Engineer: The target is a bacterial acylphosphatase: MTLNRTLHVLIHGRVQGVGFRAWTHHQAELHGLNGWVRNCRDGSVEALFSGPDALVEAMLKACQQGPRGAVVERVEVVEDPNMADDPNGDAEDEGFRVLPTV

The starting nanobody, numbered sequentially along its chain, is: EVQLVESGGGLVQPGGSLRLSCAASGYTSSIQLMGWYRQAPGKGREFVAAIISDGRLAYADSVKGRFTISRDNSKNTVYLQMNSLRAEDTAVYYCAALSLLDGPEFYWGQGTQVTVSS

Predicted starting complex, target first:
């Protein structure tokens, strides 16, 4: 049985100013995932990946390396079993998007 | 560093079956995912099915119950068994592999045409 999953992560390290958002957008499209990515003012990159569990896991493994030029120190999974508290959880699930910095 | 060769495409009637093969060579120990994507005329490339290194499988909703991905344990070969084919399955099918060796990188085969004609 193929399971769908939504994974919400914060990516910490030297991850801004290195093309991380564009790289994530491209990788998510290649994986066939919905969701979004954005920079955070604290220097992290925040992302949400939604799709088949196996592809979300592959995307997570890719994020642990990141694009060339990034130094990913930690990928933090945000424990949120109810996405109703996500400030960007409205109806933007059509494809994968880059959101404004927060 | 990874080469992918697809085979098995062709012309088939609706309701028919076809089996695609994809052989990987090169630095295959770094492959974390192998799978199948397809591109119909005038459309973008879409995910079909994948198997990841731990054996878990993924399918697009449009092919669940009709397509089966499998892997040859002694070879770096994945298969896509396509049953109950429909006209909307007509596309070029691409084998893909995600390698994590020197950062994440997708490798693509050259594609194999599948045509389902009534």
């Amino acid at each position: 049985m193929t399971l769908n999953r939504t994974l919400h992560v914060l990516i910490h390290g030297r991850v801004q100013g290195v093309g991380f958002r564009a790289w994530t957008h491209h990788q998510a499209e290649l994986h066939g995932l919905n969701g979004w990515v954005r920079n955070c003012r604290d220097g992290s990159v925040e992302a949400l990946f939604s799709g088949p569990d196996a592809l979300v896991e592959a995307m997570l493994k890719a994020c642990q390396q990141g694009p060339r030029g990034a130094v990913v120190e930690r990928v933090e999974v945000v424990e949120d079993p109810n996405m109703a508290d996500d400030p960007n959880g409205d109806a933007e699930d059509e494809g994968f998007r880059v959101l404004p910095t927060v | 560093e990874v080469q992918l060769v697809e085979s098995g495409g062709g012309l088939v009637q609706p309701g028919g079956s076809l089996r695609l093969s994809c052989a990987a060579s090169g630095y295959t120990s770094s492959i974390q995912l192998m799978g199948w994507y397809r591109q119909a005329p005038g459309k973008g490339r879409e995910f079909v099915a994948a198997i990841i290194s731990d054996g878990r499988l993924a399918y697009a909703d449009s092919v669940k119950g009709r397509f089966t991905i499998s892997r040859d344990n002694s070879k770096n070969t994945v298969y896509l068994q396509m049953n109950s084919l429909r006209a909307e399955d007509t596309a070029v099918y691409y084998c893909a592999a995600l390698s994590l060796l020197d950062g994440p990188e997708f490798y693509w085969g050259q594609g194999t045409q599948v045509t389902v004609s009534s």

Analyst: Structures and effects on binding alike come from computed models, not measurements.

Engineer: Imagine a candidate differing from the start only by L100F, in CDR3. How would its affinity compare?

Analyst: Predicted affinity is comparable, so the start stays. Leucine contacts target Q65 and hydrogen-bonds to it through the backbone, while phenylalanine lies against target K61 and A62. Binder G103 also loses its bond to Q65, but binder Q32 gains one to K61, so the changes may offset each other.

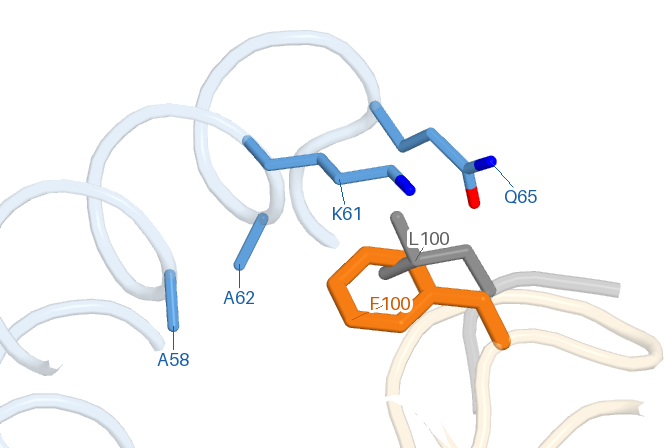
L100F near target K61, A62 and Q65, with the old side chain gray, the new one orange and target residues blue. In every panel, a dashed line is a polar contact in that particular model; the text follows the consensus of the predictions, so the two can differ.

Engineer: Is A50S in CDR2, with G103S in CDR3, likely to hurt the interaction?

Analyst: Yes, it is predicted to hurt. A50 grazes target L55, and G103's backbone bonds to target Q65. The candidate has no reliable pose, so neither serine can be singled out.

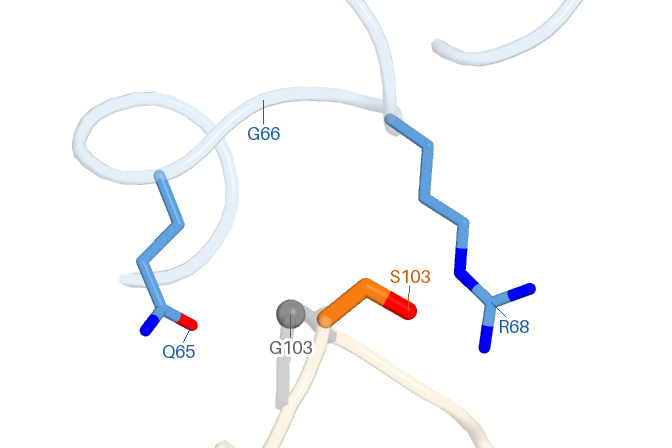
G103S near target Q65, G66 and R68.

Engineer: Would F106R, in CDR3, tighten or loosen the grip?

Analyst: Loosen it, the models suggest. Phenylalanine rests against target L30 and H31. Arginine yields no dependable pose, but a flexible, charged chain plausibly suits that partly hydrophobic patch less well.

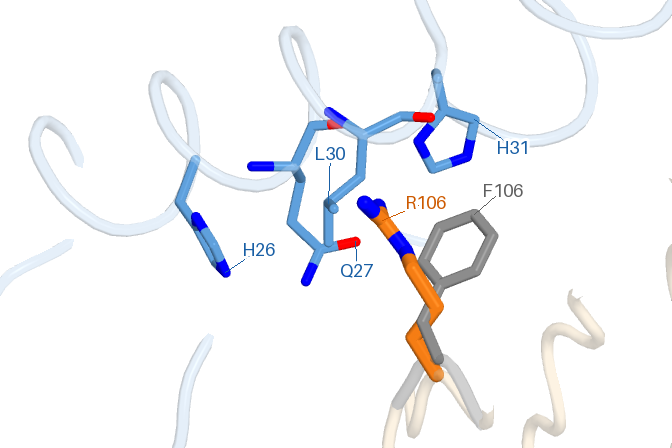
F106R laid onto the earlier design's pose, near target Q27, L30 and H31.

Engineer: How would affinity compare with F106L?

Analyst: Predicted affinity is much lower, and the placement is uncertain. Leucine is hydrophobic too, so target L30 and H31 may need the ring's broad, flat face.

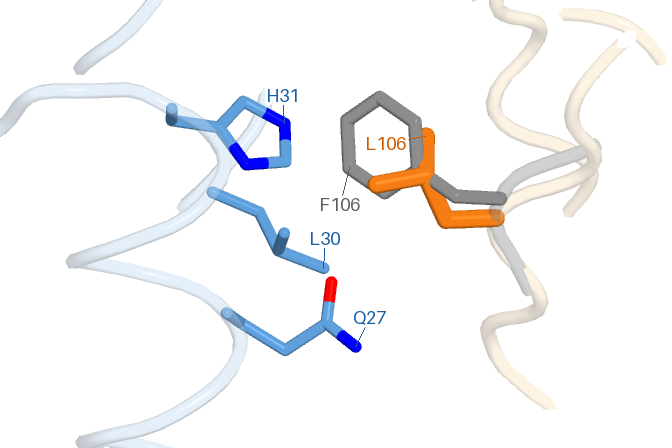
F106L near target Q27, L30 and H31.

Engineer: Would L33V in CDR1, with R56K in CDR2, hurt?

Analyst: Yes, weaker binding is expected. L33 skims target L55 and A58, while R56 forms a salt bridge with target D53 and touches A54 and E57. Lysine keeps the charge with less reach, but without a trustworthy pose, either substitution could be responsible.

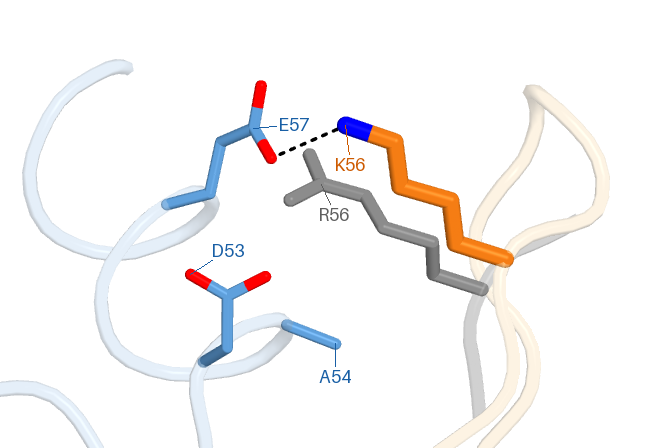
R56K near target D53, A54 and E57.

Engineer: Would A50L with I52W, both in CDR2, tighten or loosen the grip?

Analyst: The prediction is a looser grip. A50 lies near target L55, and I52 against target A54. Two larger side chains may crowd that helix, though no convincing pose emerges to show it.

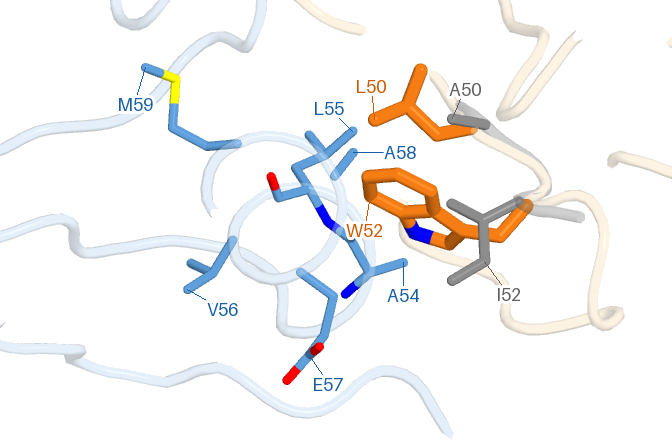
I52W and A50L laid onto the earlier design's pose, near target A54, L55 and A58.

Engineer: Imagine only L57N, in CDR2. How does affinity compare?

Analyst: Predicted affinity is much higher, making this the best design so far. Leucine brushes target T2 and A54, and asparagine only T2. Elsewhere, binder Q32 gains contact with target A58 and K61, including a hydrogen bond to A58's backbone. The benefit may be indirect, since the asparagine's own contacts don't explain it.

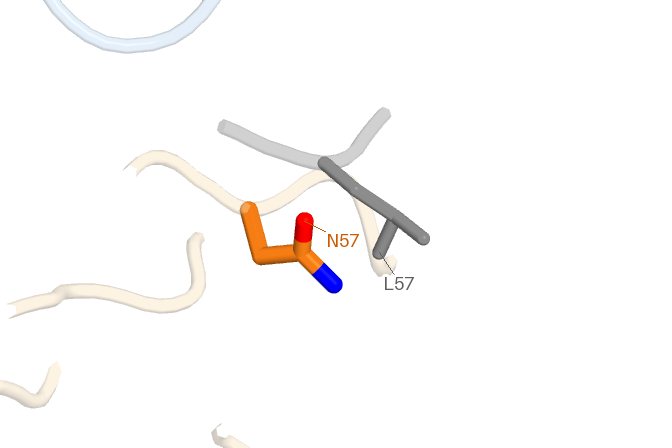
L57N, with no target residue close enough to be drawn.

Engineer: On top of that, is M34V in CDR1, with I52V, likely to hurt?

Analyst: No, the pair is predicted to help, and it joins L57N in the best design so far. Neither residue at 34 steadily touches the target, and V52 keeps the contact with target A54. Binder framework residue F47 gains contact with target H31, while binder Q32 loses its bond to A58 and its contact with K61. That leaves the gain largely unexplained, and neither valine can take the credit alone.

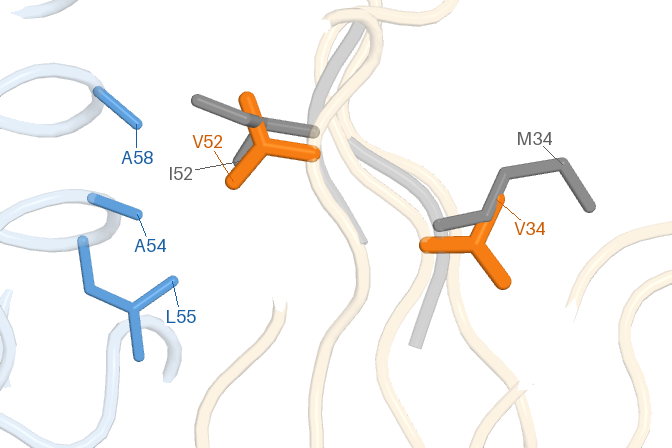
I52V and M34V, with target A54, L55 and A58.

Engineer: Would A58T in CDR2, with D102K in CDR3, tighten or loosen the grip?

Analyst: Loosen it greatly, by prediction. Threonine keeps alanine's contacts with target P52 and L55, while lysine loses aspartate's faint touch on target Q65. Binder D54 also ends up near target E57. Repulsion between those acids may contribute, but which substitution causes it is unclear.

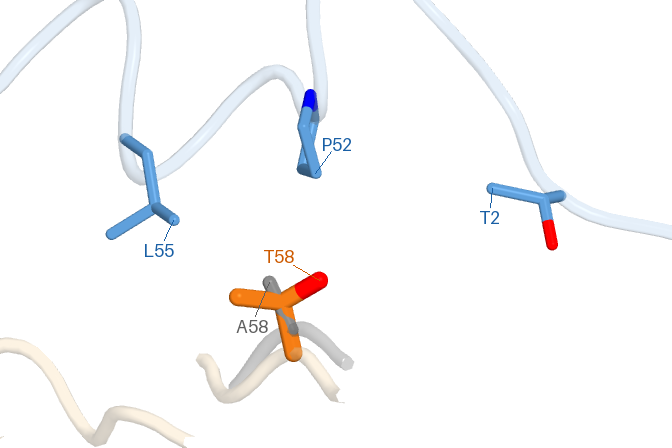
A58T near target T2, P52 and L55.

Engineer: How would affinity compare with R56T and F106N together?

Analyst: Computed affinity is far lower. R56 now forms salt bridges with both target D53 and E57, and threonine keeps only the contact with A54. Asparagine hydrogen-bonds to target H26 and Q27 and still touches L30, but gives up the ring's packing against Q27 and H31. Binder G103 loses its bond to target Q65, and binder P104 leaves target A62. The new bonds apparently can't cover the combined losses.

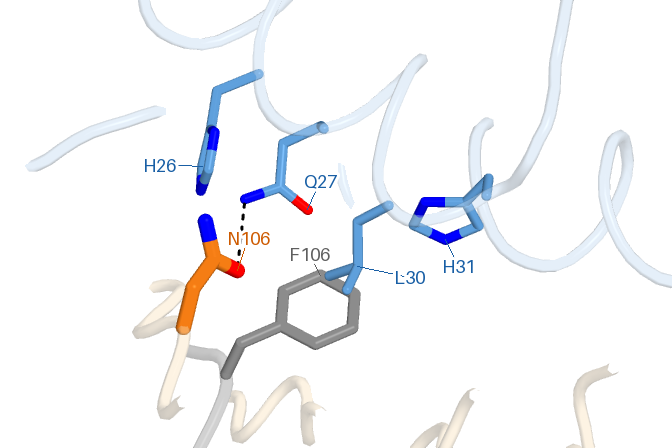
F106N near target H26, Q27, L30 and H31.

Engineer: Would L100F hurt the best design so far?

Analyst: No, predicted binding stays about the same, and it isn't kept. Phenylalanine retains leucine's contact with target A62 and adds K61, but loses the backbone bond to Q65. Binder Q32 again bonds to K61, so this looks like another even trade.

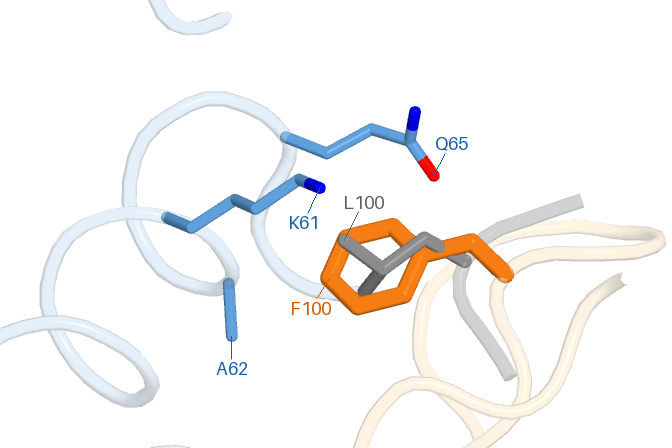
L100F near target K61, A62 and Q65.

Engineer: Would R56E with L100D tighten or loosen the grip?

Analyst: It is expected to loosen sharply, with no credible pose. Glutamate would put a negative charge where arginine pairs with target D53 and E57, and aspartate replaces a hydrophobic contact with target A62. Either could be costly.

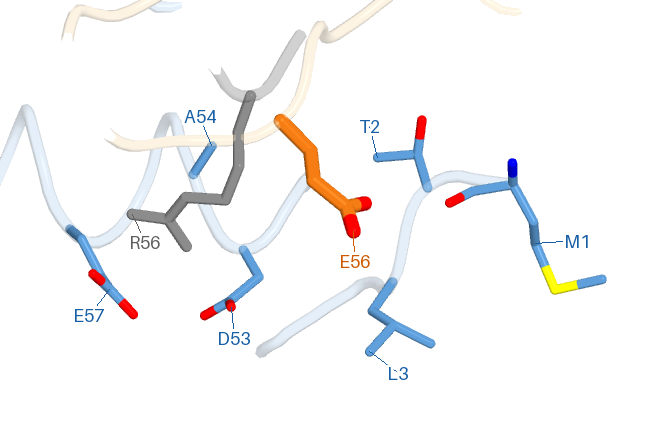
R56E laid onto the earlier design's pose, near target D53, A54 and E57.

Engineer: Imagine only P104L, in CDR3. How does affinity compare?

Analyst: Predicted affinity is lower. Leucine keeps proline's contacts with target W23, A62 and Q65, and adds a backbone hydrogen bond to target Q27. However, binder L100 and G103 both lose their backbone bonds to Q65. Proline's rigidity may hold the loop in shape for those bonds.

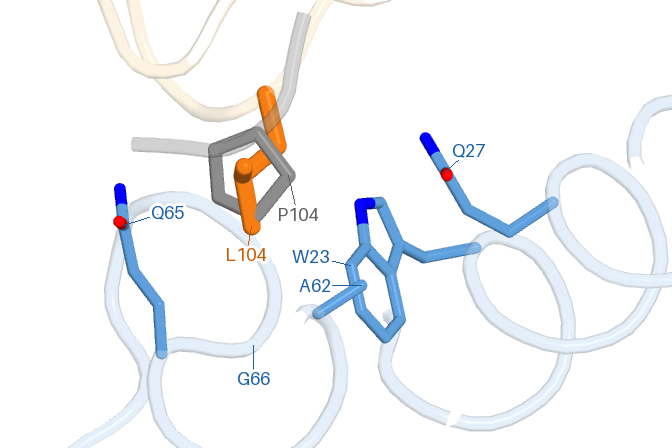
P104L near target W23, Q27, A62 and Q65.

Engineer: Is G103T likely to hurt?

Analyst: No, the modelled interaction is roughly unchanged, and glycine stays. The backbone bond to target Q65 gives way to contact with target R68, so that single bond seems replaceable.

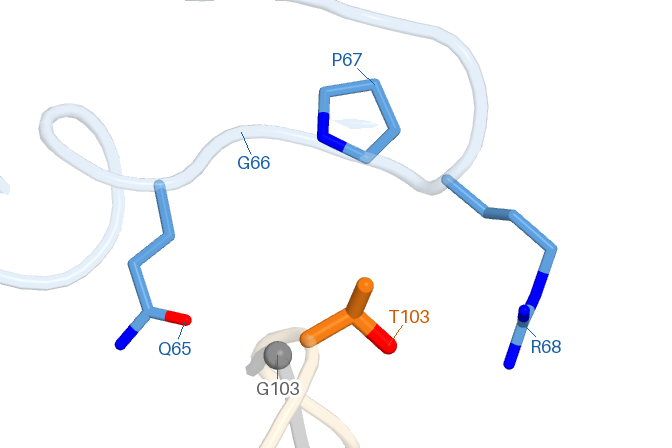
G103T near target Q65, G66, P67 and R68.

Engineer: Would R56P tighten or loosen the grip?

Analyst: The models have it loosening greatly. Proline still touches target A54 but loses the salt bridges to D53 and E57. This lone substitution supports the value of that charge pairing, although proline may also strain the backbone.

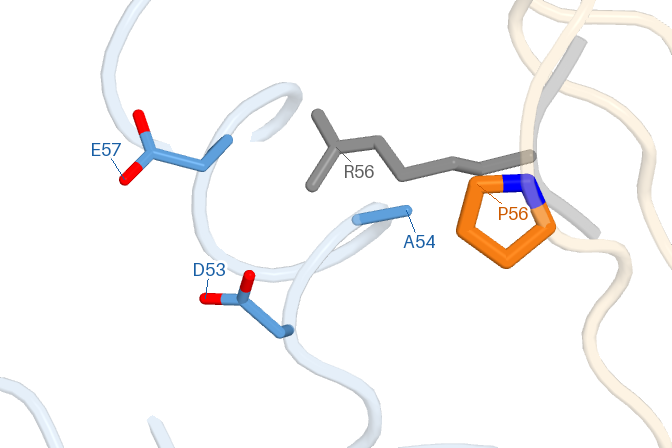
R56P near target D53, A54 and E57.

Engineer: How would affinity compare with A50G and F106Y?

Analyst: Predicted affinity is much lower. Glycine loses alanine's contact with target L55, which binder L33 now touches. Tyrosine keeps the ring's contacts with target Q27, L30 and H31, and adds a hydrogen bond to H31. The missing methyl or the added hydroxyl could be costly, but the contacts don't account for so large a drop.

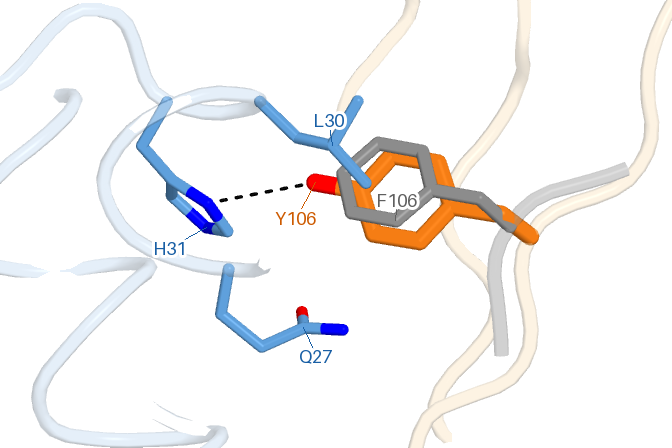
F106Y near target Q27, L30 and H31.

Engineer: Which design is best overall?

Analyst: The one carrying L57N, M34V and I52V, with a confidently modelled interface and predicted binding far stronger than the start's: EVQLVESGGGLVQPGGSLRLSCAASGYTSSIQLVGWYRQAPGKGREFVAAIVSDGRNAYADSVKGRFTISRDNSKNTVYLQMNSLRAEDTAVYYCAALSLLDGPEFYWGQGTQVTVSS

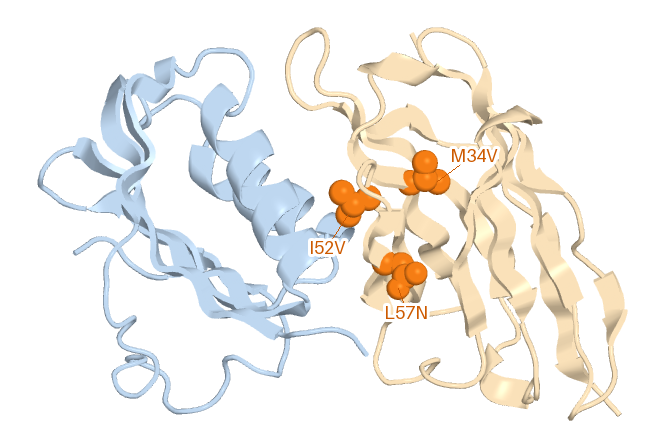
The whole final complex, with the target pale blue, the binder pale orange and side chains differing from the start as orange spheres.

Engineer: What does this target want from a binder?

Analyst: The predictions favor hydrophobic cover for target L30 and H31, supplied by binder F106 and framework residues Y37, F47 and W108. Every candidate replacing F106 fares worse, though only arginine and leucine appear alone.

Around target P52, A54 and L55, they favor compact nonpolar side chains in binder A50, V52 and A58, with R56 pairing with the acidic target D53 and E57. At the interface's edge, binder position 57 does much better as asparagine than leucine, and V34 is supported only together with V52.

Near target W23, A62 and Q65, they favor binder P104, with backbone bonds from its loop to Q65. Nearby, position 100 accepts leucine or phenylalanine, and 103 glycine or threonine.

The predictions argue against removing R56's charge, giving up F106 or P104, or enlarging positions 50 and 52 together. An extra hydrogen bond is no assurance of a gain when established contacts are lost.